# Mutating a nanobody against a TfoX N-terminal domain

A surface that mixes oily and charged side chains poses a double problem: a binder must cover the first without stripping the second of water or a compensating partner. The site considered here, on a bacterial TfoX N-terminal domain-containing protein, sets methionines and aromatic rings among lysines and arginines. All structures and outcomes below are model predictions, and none comes from experiment.

Target sequence: MAYSEDIATHIRQALAHLPDVEEKKMFGGLAFMVNNKMCMTANANRMMCRIDPALHEEALQREGCTTVVMKGREYRGYVYIHADSLKTPADFDYWVSLAVDFNEKIKDA

Starting nanobody (VHH): QVQLVESGGGLVQAGGSLRLSCAASGSIAGALILGWYRQAPGKQRELVAAINIFGSTDYADSVKGRFTLSRDNAKNTVYLQMNSLKPEDTAVYYCNVIKDSDYWGQGTQVTVSS

This is the structural model for those sequences.
Amino acid sequence: MAYSEDIATHIRQALAHLPDVEEKKMFGGLAFMVNNKMCMTANANRMMCRIDPALHEEALQREGCTTVVMKGREYRGYVYIHADSLKTPADFDYWVSLAVDFNEKIKDA
Amino acid sequence: QVQLVESGGGLVQAGGSLRLSCAASGSIAGALILGWYRQAPGKQRELVAAINIFGSTDYADSVKGRFTLSRDNAKNTVYLQMNSLKPEDTAVYYCNVIKDSDYWGQGTQVTVSS
């Protein structure tokens, strides 16, 4: 397995109450699609969250949070959280709530 | 909103080749991920090939060296070249584009006879 099963299990459990969740294995990770939109991913040593772009700078103040950068382009609203910063359920729940709240906000867009 | 239409499926003998095309009604430029999935009867849908915005590719082990994913952004089209086909490749093949949303085509049947 190229992704953390611990991270994947926590995400899966956190999203279990939602009706439209699909898991897709790709690029060595596990993507959680909610309401047909990318919501969270489990990777080897980090988790990706898609959050409200308005909260991006605030989110970066938390330890272990970095902007997703792809080919030199920063993706506002997409953050990686390093596994070392996911030590407790509360750490995890914070990021899950942000990702789920944003997904709910955009689900009909 | 993006609509995806696959074509190029059909019946082919083992060892043969097919080229699948996926025409998009909207722009696929800026898509995070483009790719192909397949689903055989009674099985879960599985990744065949994908390309991310960096140009990195991900192929299922069962198709490496035989299948090639490509794209033509000017034509809003994604391709899957399938060579050395085996009966185990028989499935419905689905185009997938992840952009603002997760878009899927209707699927095209590929049947490989022995």
């Amino acid at each position: 397995m190229a992704y953390s099963e611990d991270i994947a299990t926590h995400i899966r459990q956190a999203l279990a109450h939602l009706p439209d969740v699909e898991e897709k294995k790709m690029f060595g990770g596990l993507a959680f699609m909610v309401n047909n939109k990318m919501c969270m991913t489990a990777n080897a040593n980090r988790m990706m969250c898609r959050i409200d772009p308005a909260l991006h700078e605030e989110a970066l103040q938390r330890e272990g949070c970095t902007t997703v950068v792809m080919k030199g382009r920063e993706y506002r609203g997409y953050v990686y959280i390093h596994a070392d910063s996911l030590k407790t359920p509360a750490d995890f729940d914070y990021w899950v709530s942000l990702a789920v709240d944003f997904n709910e906000k955009i689900k009909d867009a | 909103q993006v609509q995806l239409v696959e074509s190029g499926g059909g019946l082919v003998q083992a060892g043969g080749s097919l080229r699948l095309s996926c025409a998009a009604s909207g722009s696929i430029a800026g898509a995070l991920i483009l790719g192909w999935y397949r689903q055989a009867p009674g099985k879960q849908r599985e990744l065949v090939a994908a390309i991310n915005i960096f140009g990195s590719t991900d192929y299922a082990d069962s198709v490496k060296g035989r299948f090639t994913l490509s794209r033509d952004n000017a034509k809003n089209t994604v391709y899957l070249q399938m060579n050395s086909l085996k009966p185990e490749d028989t499935a419905v093949y689905y185009c997938n584009v992840i952009k603002d949303s997760d878009y899927w085509g209707q699927g095209t049947q590929v049947t490989v006879s022995s």

Residues are numbered sequentially along each chain, without an antibody numbering scheme. Mutations always belong to the binder, and each candidate is made from and compared with the baseline, the best design at that point.

At the outset, the binder's CDR1 lies against target M26, F27, Y75 and Y78, and its CDR2 against F27, M70 and K71. CDR3 covers target methionines and makes polar contacts with K24, N36 and K37.

## D58Q and I98D

D58Q with I98D is predicted to worsen binding greatly. In the baseline, binder D58 hydrogen-bonds to the backbone of target F27, while binder I98 rests on target M26, M33 and M38. The candidate has no reliable pose. Placing a carboxylate among methionines is plausibly costly, although D58Q may share the responsibility.

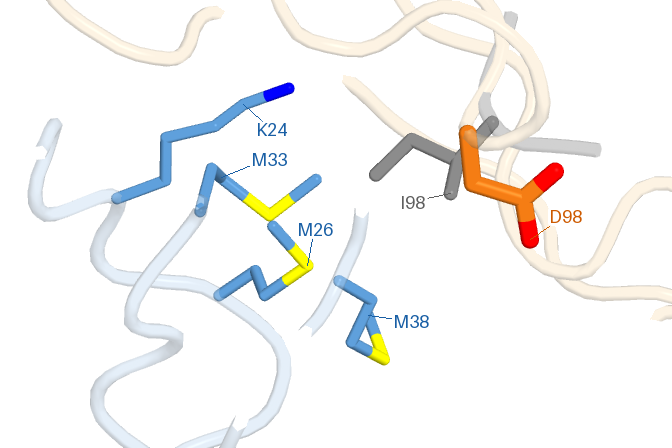
I98D, laid onto the earlier pose near target K24, M26, M33 and M38, with the old side chain gray, the new one orange and target residues blue. Here and below, any dashes link polar atoms that lie close in one sampled model; the description keeps to bonds found in a majority of the models.

## L32Y and I51V

The L32Y/I51V form performs far worse than the baseline in the model. Binder L32 in CDR1 lies against target Y75 and Y78, whereas I51 in CDR2 only grazes target F27. No dependable complex emerges. A tyrosine ring may be too bulky for the leucine's place, but its effect is not separated from that of I51V.

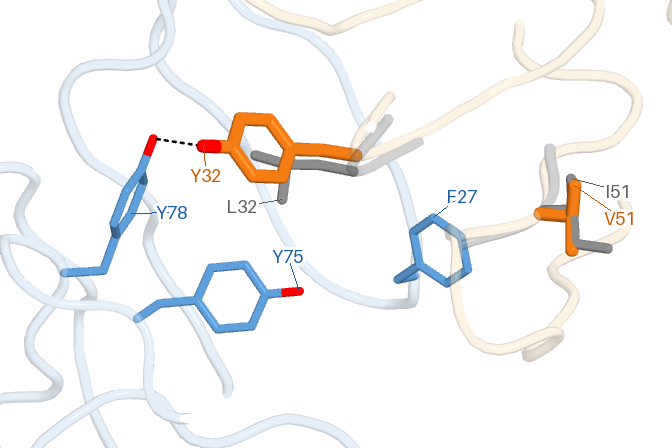
L32Y and I51V with target F27, Y75 and Y78.

## L32F and N52T

L32F and N52T leave the nanobody a much weaker predicted binder. They replace the leucine beside target Y75 and Y78 and a CDR2 asparagine that lies on target F27, and the model cannot place the result with confidence. This again suggests that a ring fits poorly at binder position 32, though N52T could also disturb the contact with F27.

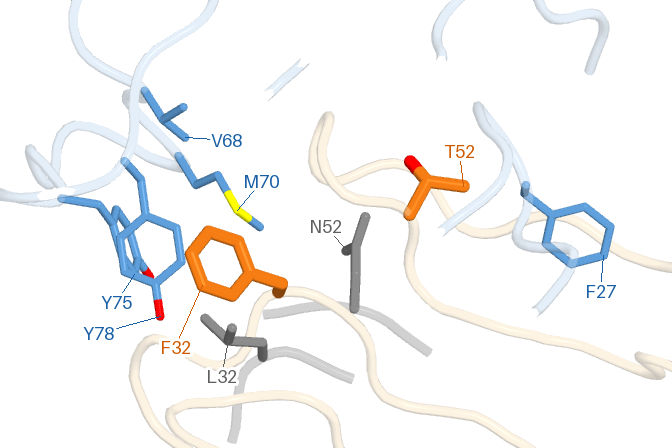
L32F and N52T with target F27, V68, M70, Y75 and Y78.

## L32E, S56P and D58S

Modeled together, L32E, S56P and D58S appear to enhance binding. The pose shifts, and binder E32 leaves the tyrosines to form a salt bridge with target R50, hydrogen-bond to the M38 backbone and lie against K37. In CDR2, P56 has no steady contact, and S58 gives up the aspartate's hydrogen bond to target F27.

Elsewhere, binder I53 gains target Y78 and F54 gains V68, while the salt bridge from binder R45 to target E22 is lost. An acid beside basic residues is an attractive explanation, but no mutation is isolated. All three enter the baseline.

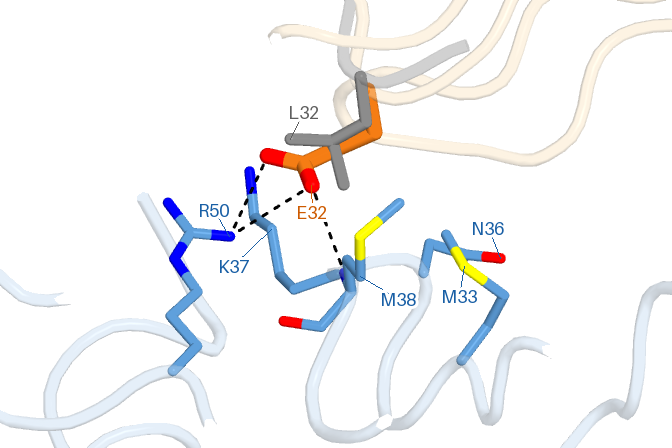
L32E, with the old binder laid onto the new pose, near target K37, M38 and R50.

## I98N and D102K

In silico, the affinity of the I98N/D102K candidate declines steeply. In the shifted baseline, CDR3 residue I98 touches target N36, and binder D102 sits near the like-charged target E22. Lysine might seem to relieve that repulsion, yet no credible pose results. It may clash electrostatically with nearby target lysines, and position 98 may need a nonpolar side chain.

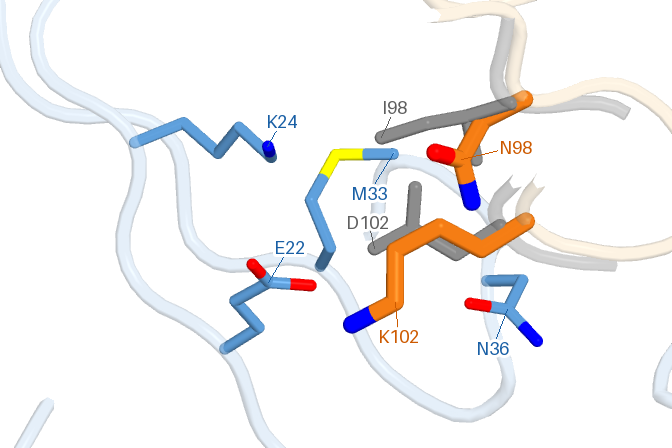
I98N and D102K, laid onto the earlier pose, with target E22, K24, M33 and N36.

## I33L, N52Y and N96W

Against the baseline, the I33L/N52Y/N96W candidate ranks lower for predicted binding. Binder L33 keeps target M26 and M33 but trades F27 for M38. Binder Y52 moves from F27 to M26, which W96 in CDR3 also reaches, where the asparagine only brushed target K24.

Binder A50 loses target F27 and I53 loses Y78, although L47 and A60 pick up F27. The larger rings may crowd M26 and displace useful packing, but the contacts do not identify a single cause.

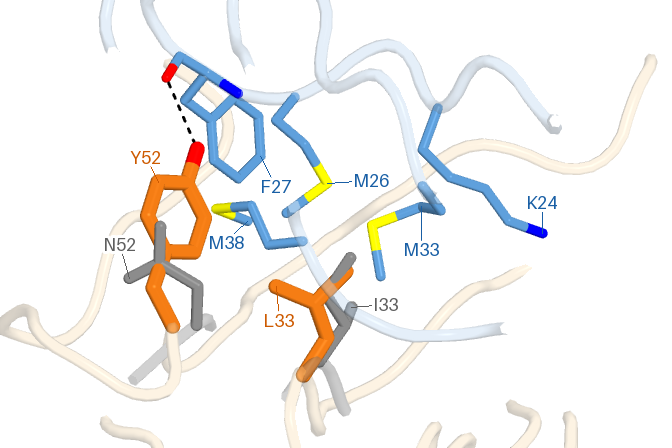
I33L and N52Y with target K24, M26, F27, M33 and M38.

## I53R

For I53R alone, the prediction is a large loss of binding. The CDR2 isoleucine lies against target Y78, and with arginine the complex is no longer confidently modeled. A compact hydrophobic side chain probably suits this ring better than a long cation, which could also be repelled by target R50.

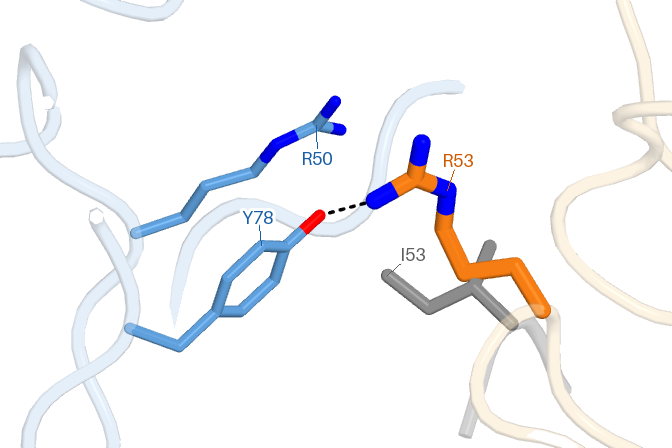
I53R with target R50 and Y78.

## F54Y and S58N

The F54Y/S58N form is computed to perform far worse than the baseline. Binder F54 nestles among target V68, M70, Y75 and Y78, with a backbone hydrogen bond to Y75, while S58 skims M26 and F27. The candidate finds no convincing pose. The added hydroxyl may lack room or a partner, though the larger residue at 58 is also suspect.

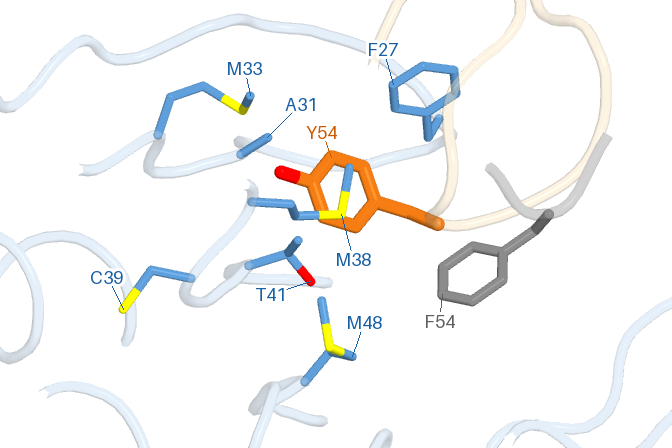
F54Y, laid onto the earlier pose, with target F27, M33, M38, T41 and M48.

## S58E and K99R

S58E and K99R yield a much weaker binder in the prediction. Binder S58 makes only glancing contact with target M26 and F27, as does CDR3 residue K99 with N36 and K37. Such light contacts do not explain why the pose becomes uncertain, although glutamate may be too long for the space beside F27.

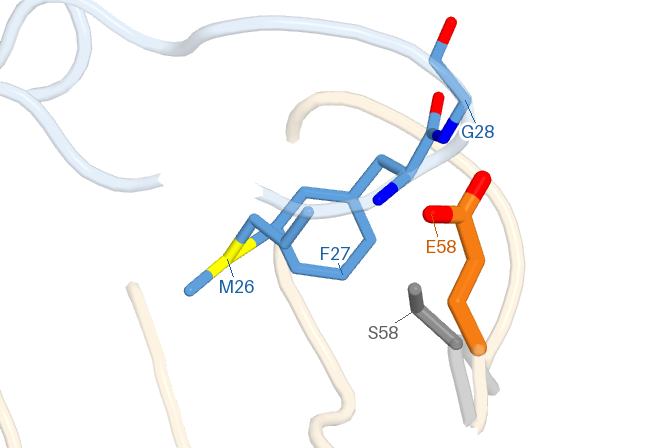
S58E, laid onto the earlier pose, with target M26, F27 and G28.

## E32I and S101N

The next model combines E32I with S101N, and the pair appears to impair binding. Binder I32 lies against target M38, Y75 and Y78, forfeiting the R50 salt bridge and the hydrogen bond to the M38 backbone. In CDR3, N101 hydrogen-bonds to target K37, where serine only grazed N36.

The pose shifts, taking binder I33 and N52 off target F27 while framework residues Y37 and L47 gain contacts. These gains apparently fail to offset the losses, consistent with a preference for glutamate at 32.

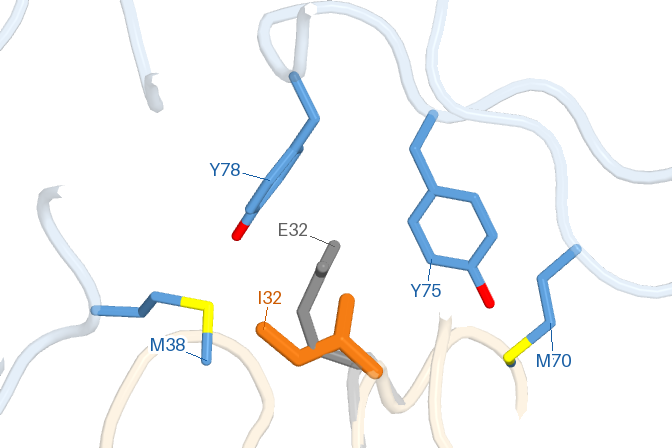
E32I, with the old binder laid onto the new pose, near target M38, M70, Y75 and Y78.

## I51Y, N52F and S58K

With I51Y, N52F and S58K, computed affinity falls far below the baseline. All three CDR2 positions border target F27, with N52 making the firmest contact. Enlarging them together leaves no trustworthy pose, perhaps because the target's ring has too little room.

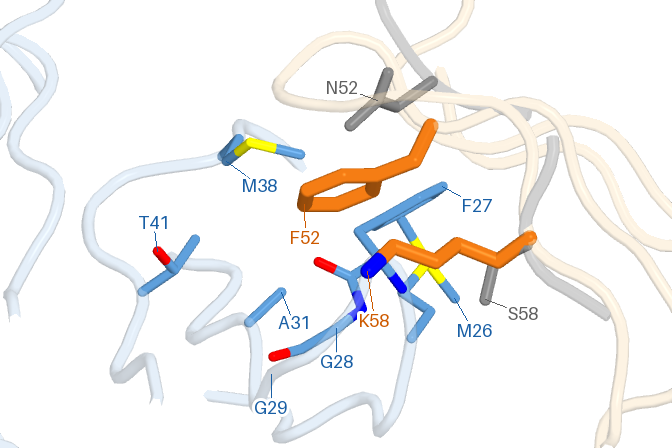
N52F and S58K, laid onto the earlier pose, with target M26, F27, G28 and M38.

## G55Q

Compared with the baseline, the G55Q candidate ranks higher for predicted binding. The CDR2 glycine has no lasting contact, whereas glutamine lies against target F27 and G28. The pose shifts again: binder E32 gives up target K37 and the M38 backbone bond, instead resting on M38 and Y78 and hydrogen-bonding to Y78. Binder I33 leaves F27.

This mutation is isolated, so the gain belongs to it, probably through both the new loop contact and the repositioning. G55Q joins the baseline.

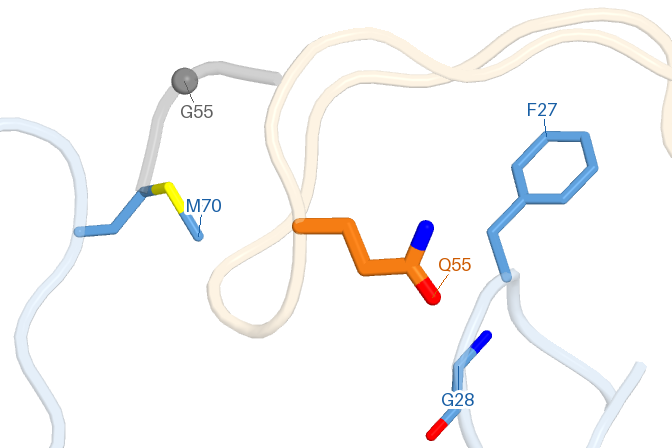
G55Q, with the old binder laid onto the new pose, near target F27, G28 and M70.

## F54Y and P56D

F54Y with P56D is expected to worsen binding severely. Binder F54 now sits among target M26, T41, N43, M48 and Y80, and P56 rests on M70. The candidate cannot be positioned reliably. Tyrosine at 54 again accompanies a large loss, but exchanging a rigid, nonpolar proline for an acid beside methionine could be enough.

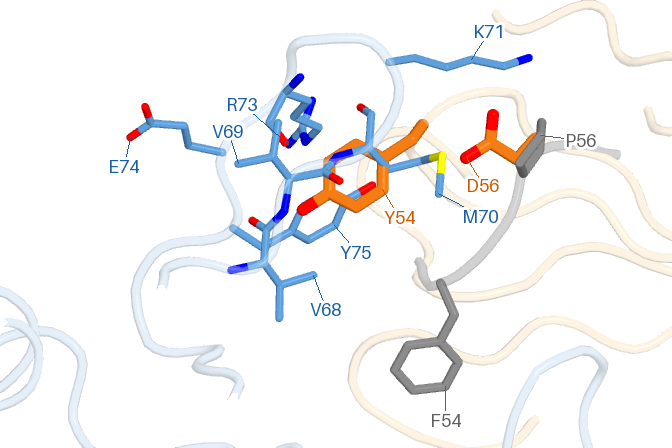
F54Y and P56D, laid onto the earlier pose, with target V68, M70, K71 and Y75.

## I98L and S101G

The I98L/S101G form performs far better than the baseline in the model. Binder L98 keeps target M33 and exchanges K24 for M38, while G101 loses the serine's hydrogen bond to target K37. The unmutated binder D100 replaces a backbone hydrogen bond to K37 with salt bridges to K37 and R50.

Leucine may fit the methionines better, and glycine may let CDR3 turn its aspartate toward the basic pair. Their contributions are not separated, and both are carried forward.

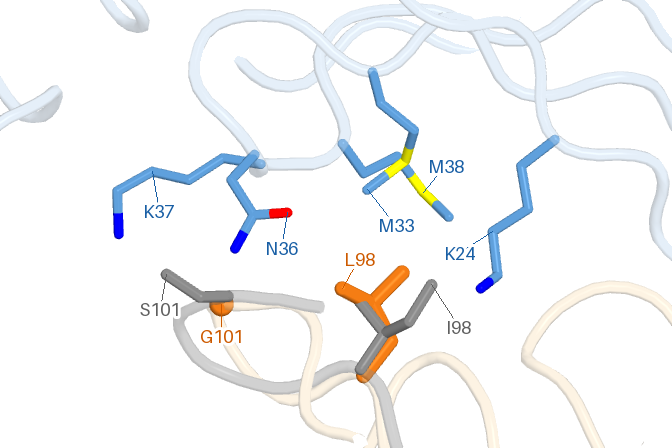
I98L and S101G with target K24, M33, N36, K37 and M38.

## I33L and Y59T

I33L and Y59T make the nanobody a stronger predicted binder. Binder L33 keeps target M26 and loses K24, and T59 in CDR2 grazes target F27 just as the tyrosine does. Binder Q55, L98 and D102 each shed some packing, so the contacts do not account for the gain. I33L also appears in an earlier, weaker candidate, so its value may depend on pose and accompanying mutations. Both mutations enter the baseline.

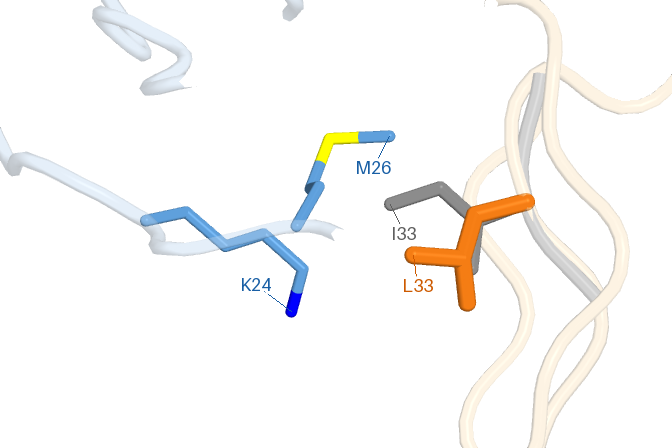
I33L with target K24 and M26.

## F54L, L98I and D100P

When F54L, L98I and D100P are modeled, they appear to impair binding greatly. The pose shifts, and binder L54 leaves the phenylalanine's site around target M26, T41, N43 and Y80 for M38, M48, Y75 and Y78. Binder I98 keeps target M33 and adds K24 and N36, while P100 cannot form the salt bridges to K37 and R50.

Binder E32 pairs with target R50 but loses Y78, and D102 approaches the like-charged target E22. Losing the aromatic anchor and the aspartate's charge pairs probably outweighs the new contacts.

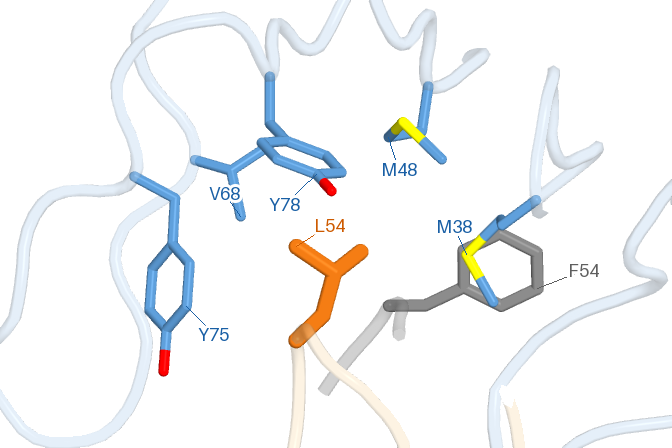
F54L, with the old binder laid onto the new pose, near target M38, M48, V68, Y75 and Y78.

## The final design and what the target favors

The best design overall is the I33L/Y59T candidate, which carries L32E, I33L, G55Q, S56P, D58S, Y59T, I98L and S101G. Its predicted binding is far better than that of the start, and its interface is confidently modeled.

Final sequence: QVQLVESGGGLVQAGGSLRLSCAASGSIAGAELLGWYRQAPGKQRELVAAINIFQPTSTADSVKGRFTLSRDNAKNTVYLQMNSLKPEDTAVYYCNVLKDGDYWGQGTQVTVSS

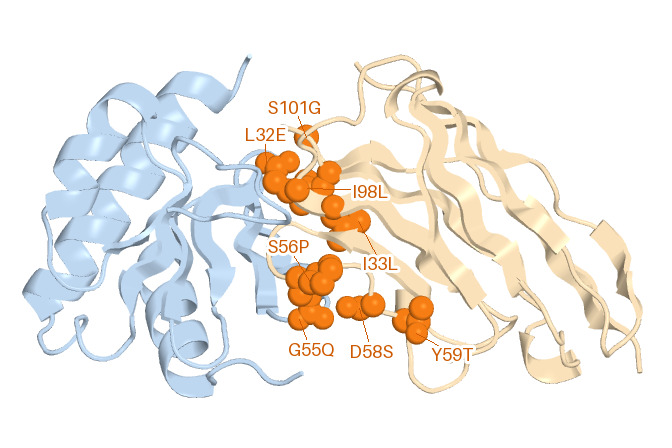
The whole final complex, with the target pale blue, the binder pale orange and side chains that differ from the start as orange spheres.

The predictions favor nonpolar side chains over the target's methionines and rings. Binder F54 occupies the site bounded by target M26, G28, G29, T41, N43 and Y80, and I53 covers V68, Y75 and Y78. Binder L33, P56 and L98 meet target M26, M70 and M33, respectively. Around target F27, the models favor modest side chains at binder positions 50, 52 and 58, with glutamine at 55.

The polar part of the site is best met by acids. Binder D100 pairs with target K37 and R50, possibly helped by glycine at 101, while D102 pairs with K24 and E32 hydrogen-bonds to Y78.

The predictions disfavor arginine at binder position 53. With less certainty, because these mutations come in combinations, they also disfavor rings at 32 and 52, tyrosine or leucine at 54, long side chains at 58, polar residues at 98, and removal of the acids at 32, 100 and 102.